Researcher: The target is an ABM domain-containing protein from Helotiales: MRLRRFALWWCIHLIAIIFPKEGKADRVAELLDEISTHIKATEPGTLKYEIKKEVNKKTGAVEIIMFESYKDRTAIAAHGSSEEFKAFGKKLKDEDLIAKPMELKFLKHVGGFSSRL
The starting minibinder is: SEEEREARVERQFRAFERRADEAPPDGPASSAAYIGRLFRGEPEELRKLLRGNIEFFASLLAQ

The predicted pose of the binder on its target:
Amino acid sequence: MRLRRFALWWCIHLIAIIFPKEGKADRVAELLDEISTHIKATEPGTLKYEIKKEVNKKTGAVEIIMFESYKDRTAIAAHGSSEEFKAFGKKLKDEDLIAKPMELKFLKHVGGFSSRL
Amino acid sequence: SEEEREARVERQFRAFERRADEAPPDGPASSAAYIGRLFRGEPEELRKLLRGNIEFFASLLAQ
Repeated sequence: MRLRRFALWWCIHLIAIIFPKEGKADRVAELLDEISTHIKATEPGTLKYEIKKEVNKKTGAVEIIMFESYKDRTAIAAHGSSEEFKAFGKKLKDEDLIAKPMELKFLKHVGGFSSRL
Repeated sequence: SEEEREARVERQFRAFERRADEAPPDGPASSAAYIGRLFRGEPEELRKLLRGNIEFFASLLAQ
């Protein structure tokens, strides 16, 4: 068996598709960016946490897509049960930022390369 | 209440387990089924996860 240099085959990859209400996408992205700073400092098992906003939608209700990778299920549990993630969910509700619940898609690595950046 | 929250967590836990059991072993699986399988054999870790964000996981089960 060939040794892997990247964790692409063993990690848990997912995307989360977030549906902000019209005019609220920047606020949602701001909240996610604040959390990302805490995640980078305190969650070493969260290997990727990228926040991207749709740029080609003509309506005002643009989608946010999260690209996330976790070392294992323990890392997912740590992230999903964190006080910061819970506080984020509460802010989304209290500020009425979301049009509908986010979608979550778990992904299997099947090939390609991750980044030259 | 705390009692109601724990009852919700237990109902969600069973729902995730049910989704994991019902999904085809080599076919498409919902996110709920995938999560249930991911935490198979670690029931307290799954309960901790669900307890941390009851509303989100309720929405996931609705999909």

Modeller: Every structure and binding outcome here is a computational prediction, not a measurement.

Researcher: What happens with the binder replacements Y34W and I35W?

Modeller: Together they are predicted to diminish binding. Both original residues, in helix 2, rest against target F106. The tryptophans may be too bulky there, but the candidate cannot be placed reliably enough to tell.

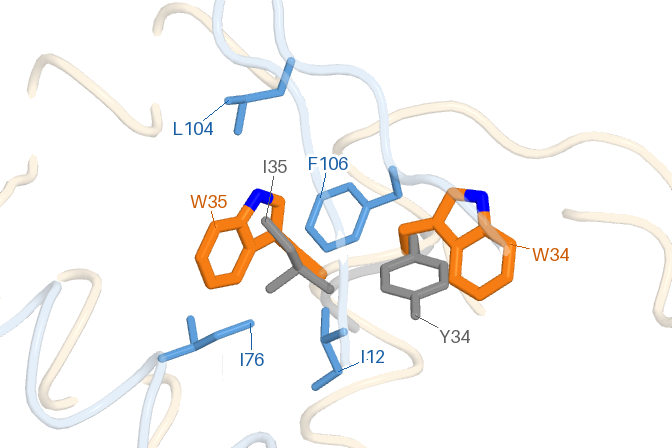
Y34W and I35W near target L104 and F106, with old side chains gray, new ones orange and target residues blue. Here and below, any dashes link polar atoms that lie close in one sampled model; the description keeps to bonds found in a majority of the models.

Researcher: And L60M with Q63K?

Modeller: Predicted binding is about the same, so neither is kept. In helix 4, methionine preserves leucine's contact with target L104. At the tail, lysine loses glutamine's hydrogen bond to the target's M102 backbone, suggesting that bond is dispensable.

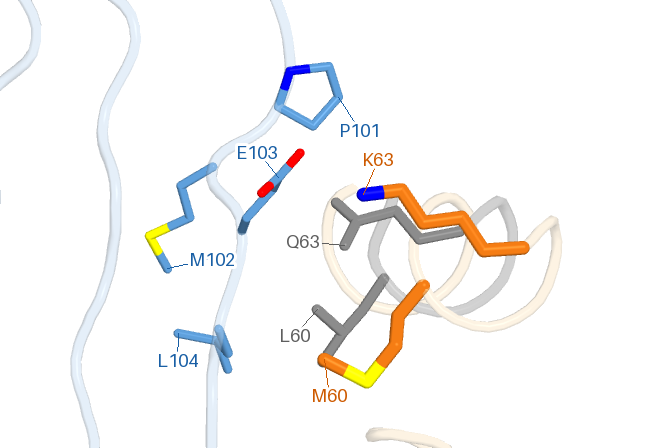
L60M and Q63K beside target P101 through L104.

Researcher: How about Y34G and F39R?

Modeller: This pair is predicted to diminish binding greatly, and no dependable binding arrangement emerges. Helix 2 loses the rings that meet target F106, R73 and A77. Glycine may also loosen the helix, and arginine may repel target R73.

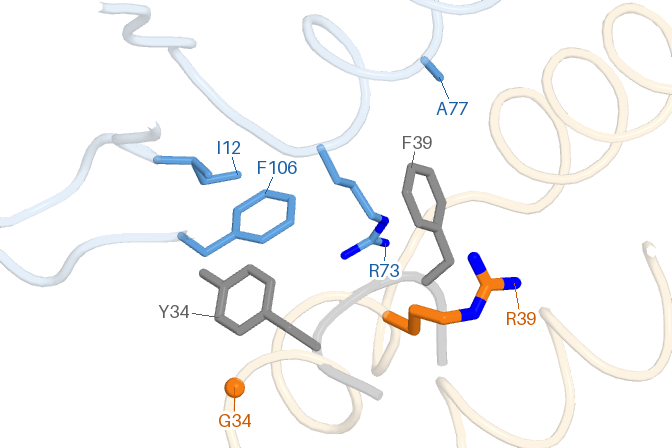
Y34G and F39R overlaid on the earlier design's pose, near target R73, A77 and F106.

Researcher: What about F39S alone?

Modeller: It too is predicted to diminish binding sharply, with the binder's placement uncertain. Small, polar serine probably cannot replace phenylalanine's packing against target R73 and A77.

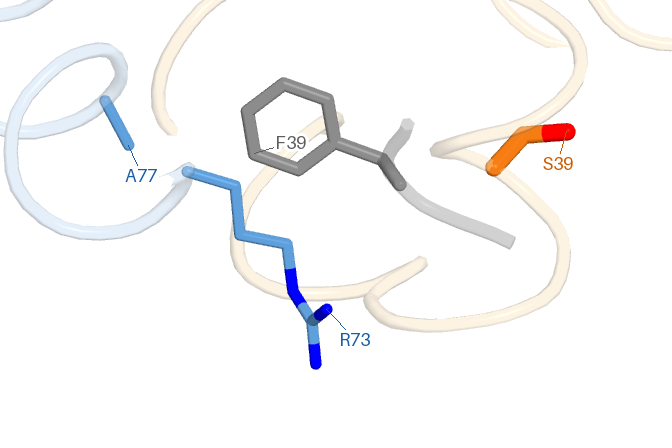
F39S overlaid on the earlier design's pose, beside target R73 and A77.

Researcher: What does L49M do in helix 3?

Modeller: It is predicted to boost binding. Leucine contacts target G80, while methionine also reaches target I76 and A77. Its longer, flexible side chain probably fits this helical surface better. The working design now carries M49.

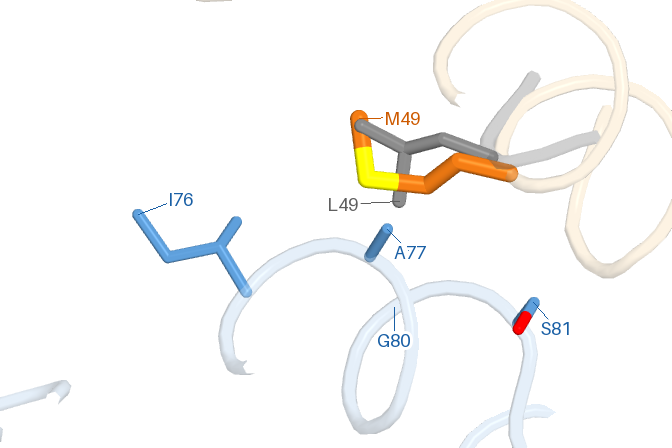
L49M beside target I76, A77, G80 and S81.

Researcher: Suppose L38K and F56I are added?

Modeller: Binding is predicted to diminish greatly. Binder L38 lies against target I12 and R73, and F56, in helix 4, against target F85, M102 and L104. Adding a charge and removing a ring could each disrupt packing, though the candidate has no trustworthy placement to show it.

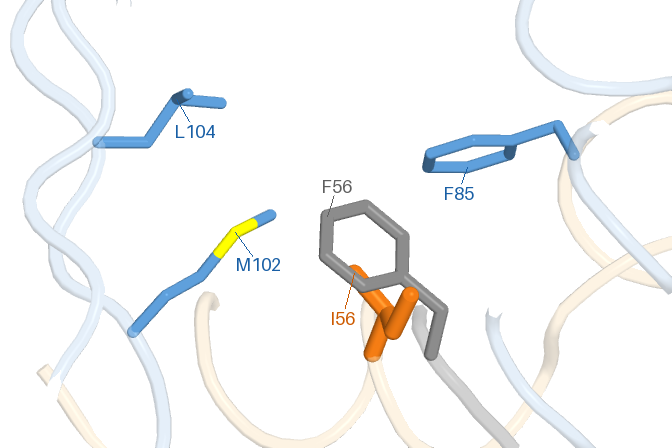
F56I with target F85, M102 and L104.

Researcher: And E45L with G52A, both in helix 3?

Modeller: These are predicted to boost binding, and both join the working design. Glutamate's salt bridge to target R73 and hydrogen bond to T74 give way to leucine packing against target A77. Alanine settles against target S81, which glycine only grazes, and may steady the helix. Either replacement could be responsible.

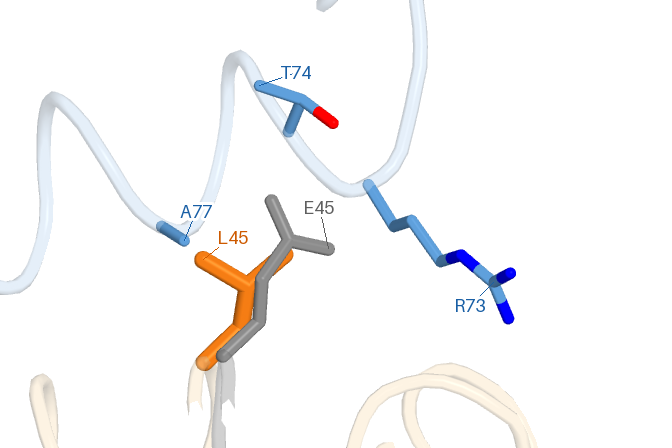
E45L near target R73, T74 and A77.

Researcher: How do Y34Q and I54P fare?

Modeller: The pair is predicted to boost binding and enters the working design. Glutamine retains tyrosine's contact with target F106 and adds hydrogen bonds to the target backbone at L104 and F106. An amide suits a strand's exposed backbone groups, which may explain the gain. Position 54, in helix 4, has no lasting target contact before or after, but proline could act indirectly.

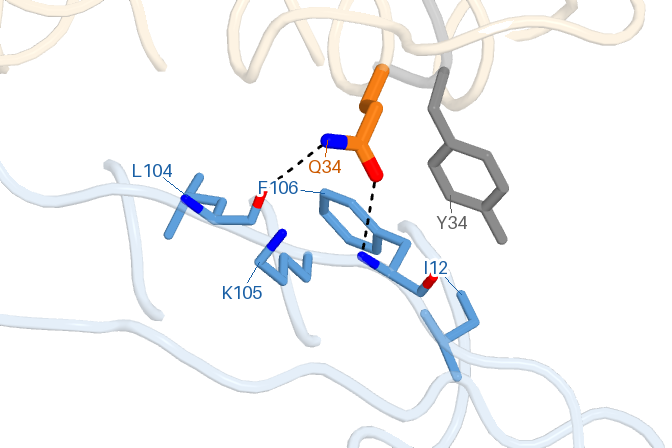
Y34Q with target I12, L104, K105 and F106.

Researcher: What about F57Y and Q63M?

Modeller: They leave predicted binding essentially unchanged, and the working design stands. In helix 4, tyrosine hydrogen-bonds to the backbone of target G80, which phenylalanine only brushes. Methionine trades the bond to target M102 for contact with P101. Gains and losses may cancel.

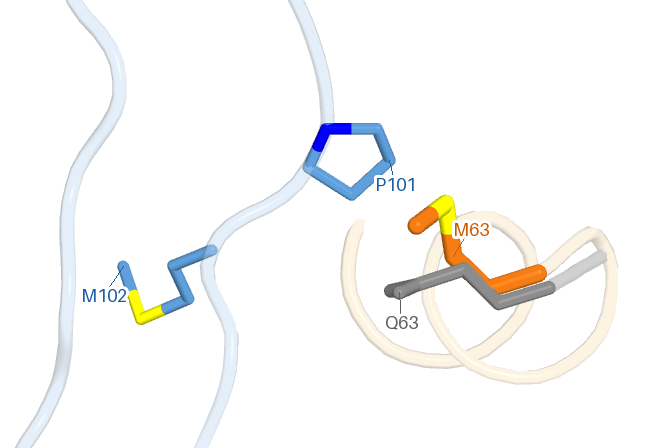
Q63M beside target P101 and M102.

Researcher: And Q34W with F56I?

Modeller: That candidate is predicted to diminish binding. Tryptophan still meets target F106 but lacks glutamine's backbone hydrogen bonds. Isoleucine keeps phenylalanine's contact with target F85 but misses M102. Both changes plausibly loosen the hold on the target's strand and adjoining loop.

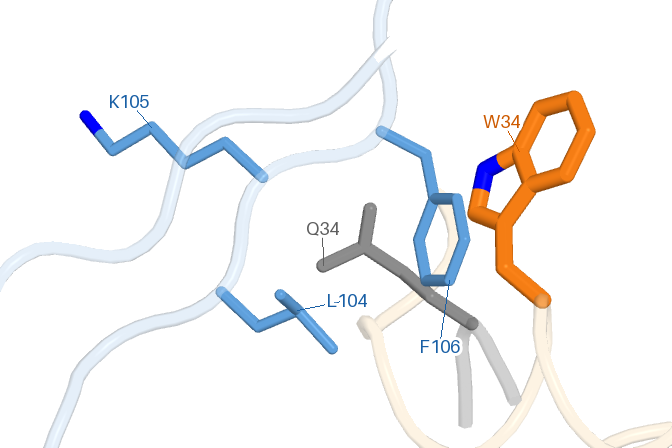
Q34W near target L104, K105 and F106.

Researcher: What comes of S31R and E55W?

Modeller: They are predicted to diminish binding. In helix 2, arginine still touches target L104 but loses serine's hydrogen bond to its backbone. In helix 4, tryptophan lies against target G89 and K93, where glutamate hardly reaches K93. The added packing apparently does not compensate.

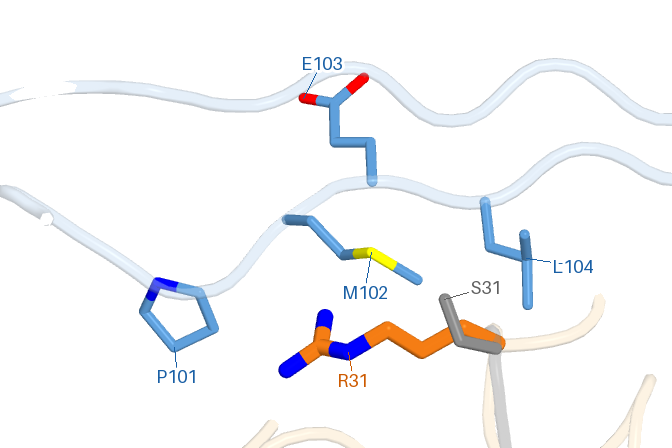
S31R alongside target P101 through L104.

Researcher: How about Q34I with Q63S?

Modeller: Again, binding is predicted to diminish. Isoleucine keeps contact with target F106, but its nonpolar side chain cannot hydrogen-bond to the strand. Serine loses the bond to target M102. Earlier candidates tolerate that loss, so position 34 is the likelier cause, though it is not isolated.

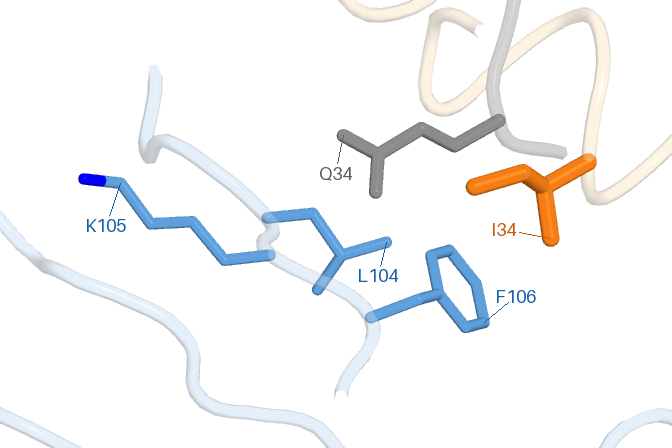
Q34I beside target L104, K105 and F106.

Researcher: And E42D with M49F?

Modeller: This combination is predicted to diminish binding markedly. In the loop after helix 2, the shorter aspartate loses glutamate's salt bridge and scarcely reaches target R73. Phenylalanine keeps methionine's contacts with target A77 and G80 and adds I76, but binder F39 loses its own contact there. The rigid ring may crowd its neighbours.

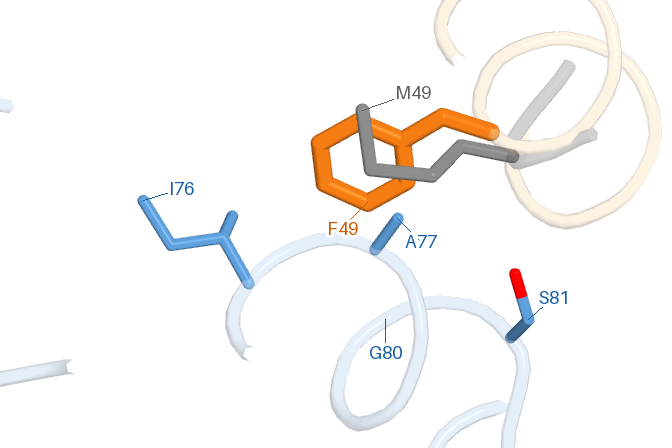
M49F near target I76, A77, G80 and S81.

Researcher: What do N53M and Q63E do?

Modeller: They are predicted to diminish binding greatly. Loop position 53 shifts from target K86 to F85, and position 63 loses its hold on target M102. Binder Q34 also loses its hydrogen bonds to the strand, suggesting that the whole binder sits differently.

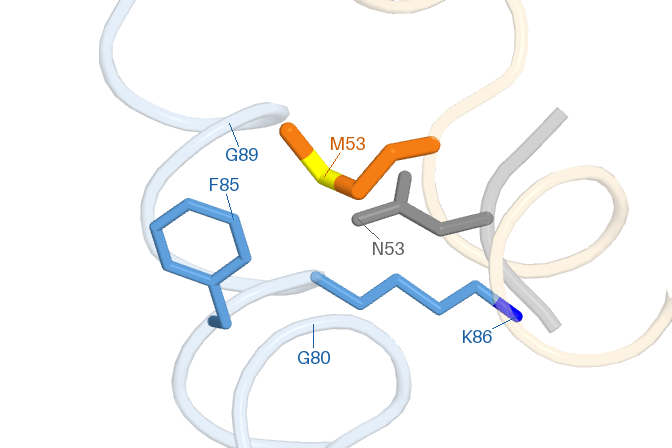
N53M among target G80, F85, K86 and G89.

Researcher: What about I35H and F56V?

Modeller: Predicted binding diminishes steeply. Histidine keeps isoleucine's contact with target F106 but loses L104. Valine loses phenylalanine's contact with target F85 and only skims M102. A more polar residue and a smaller one probably cover these hydrophobic patches poorly.

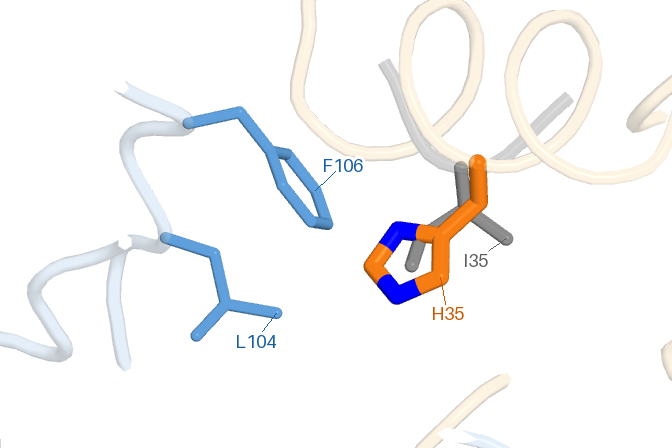
I35H beside target L104 and F106.

Researcher: And F39L with L45K?

Modeller: These are predicted to diminish binding. Phenylalanine presses against target R73 and I76, whereas leucine only grazes R73 and A77. Position 45 keeps target A77 but shifts from R73 to T74, perhaps through charge repulsion. Binder Q34's hydrogen bonds to the strand also disappear.

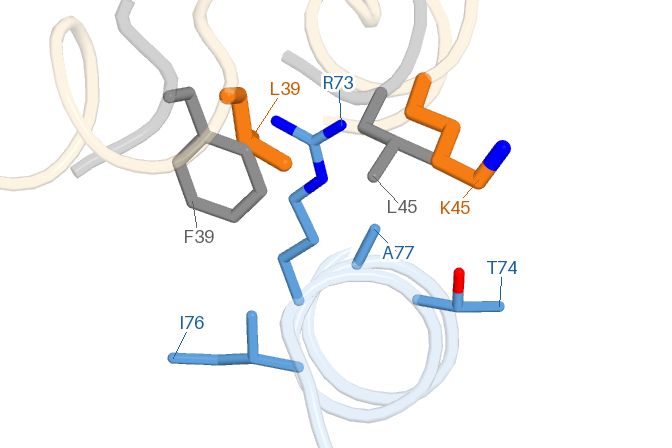
F39L and L45K with target R73, T74, I76 and A77.

Researcher: Which design ranks highest overall?

Modeller: The working design, with Y34Q, E45L, L49M, G52A and I54P, is predicted to bind far better than the start, and its interface is modelled with confidence. Its sequence is: SEEEREARVERQFRAFERRADEAPPDGPASSAAQIGRLFRGEPELLRKMLRANPEFFASLLAQ

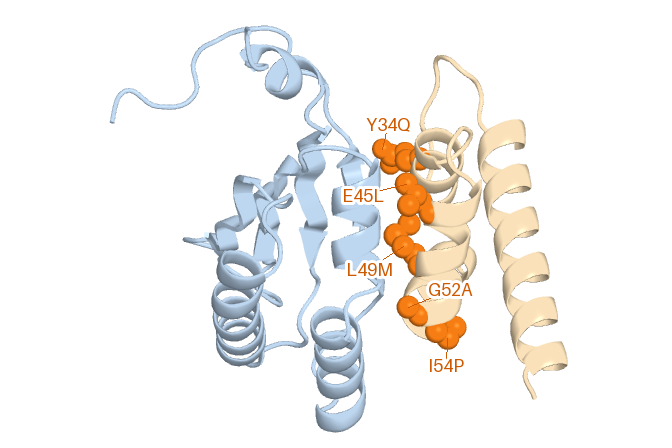
The final complex, with the target pale blue, the binder pale orange and side chains that differ from the start as orange spheres.

Researcher: What does this target want from a binder?

Modeller: Along the target's L104 to F106 strand, the predictions favor side chains that hydrogen-bond to backbone, binder S31 and Q34, beside hydrophobic I35 and L38. Against the target's helical surface from R73 to S81, they favor aromatic F39, flexible M49, nonpolar L45 and small A52, with E42 long enough to pair with target R73. Binder F56 supplies a ring spanning target F85 and M102.

They disfavor shrinking those rings, putting positive charge near target R73, or exchanging the strand's hydrogen bonds for bulk. Only F39S and L49M are assessed alone, so the other preferences are inferred from paired replacements.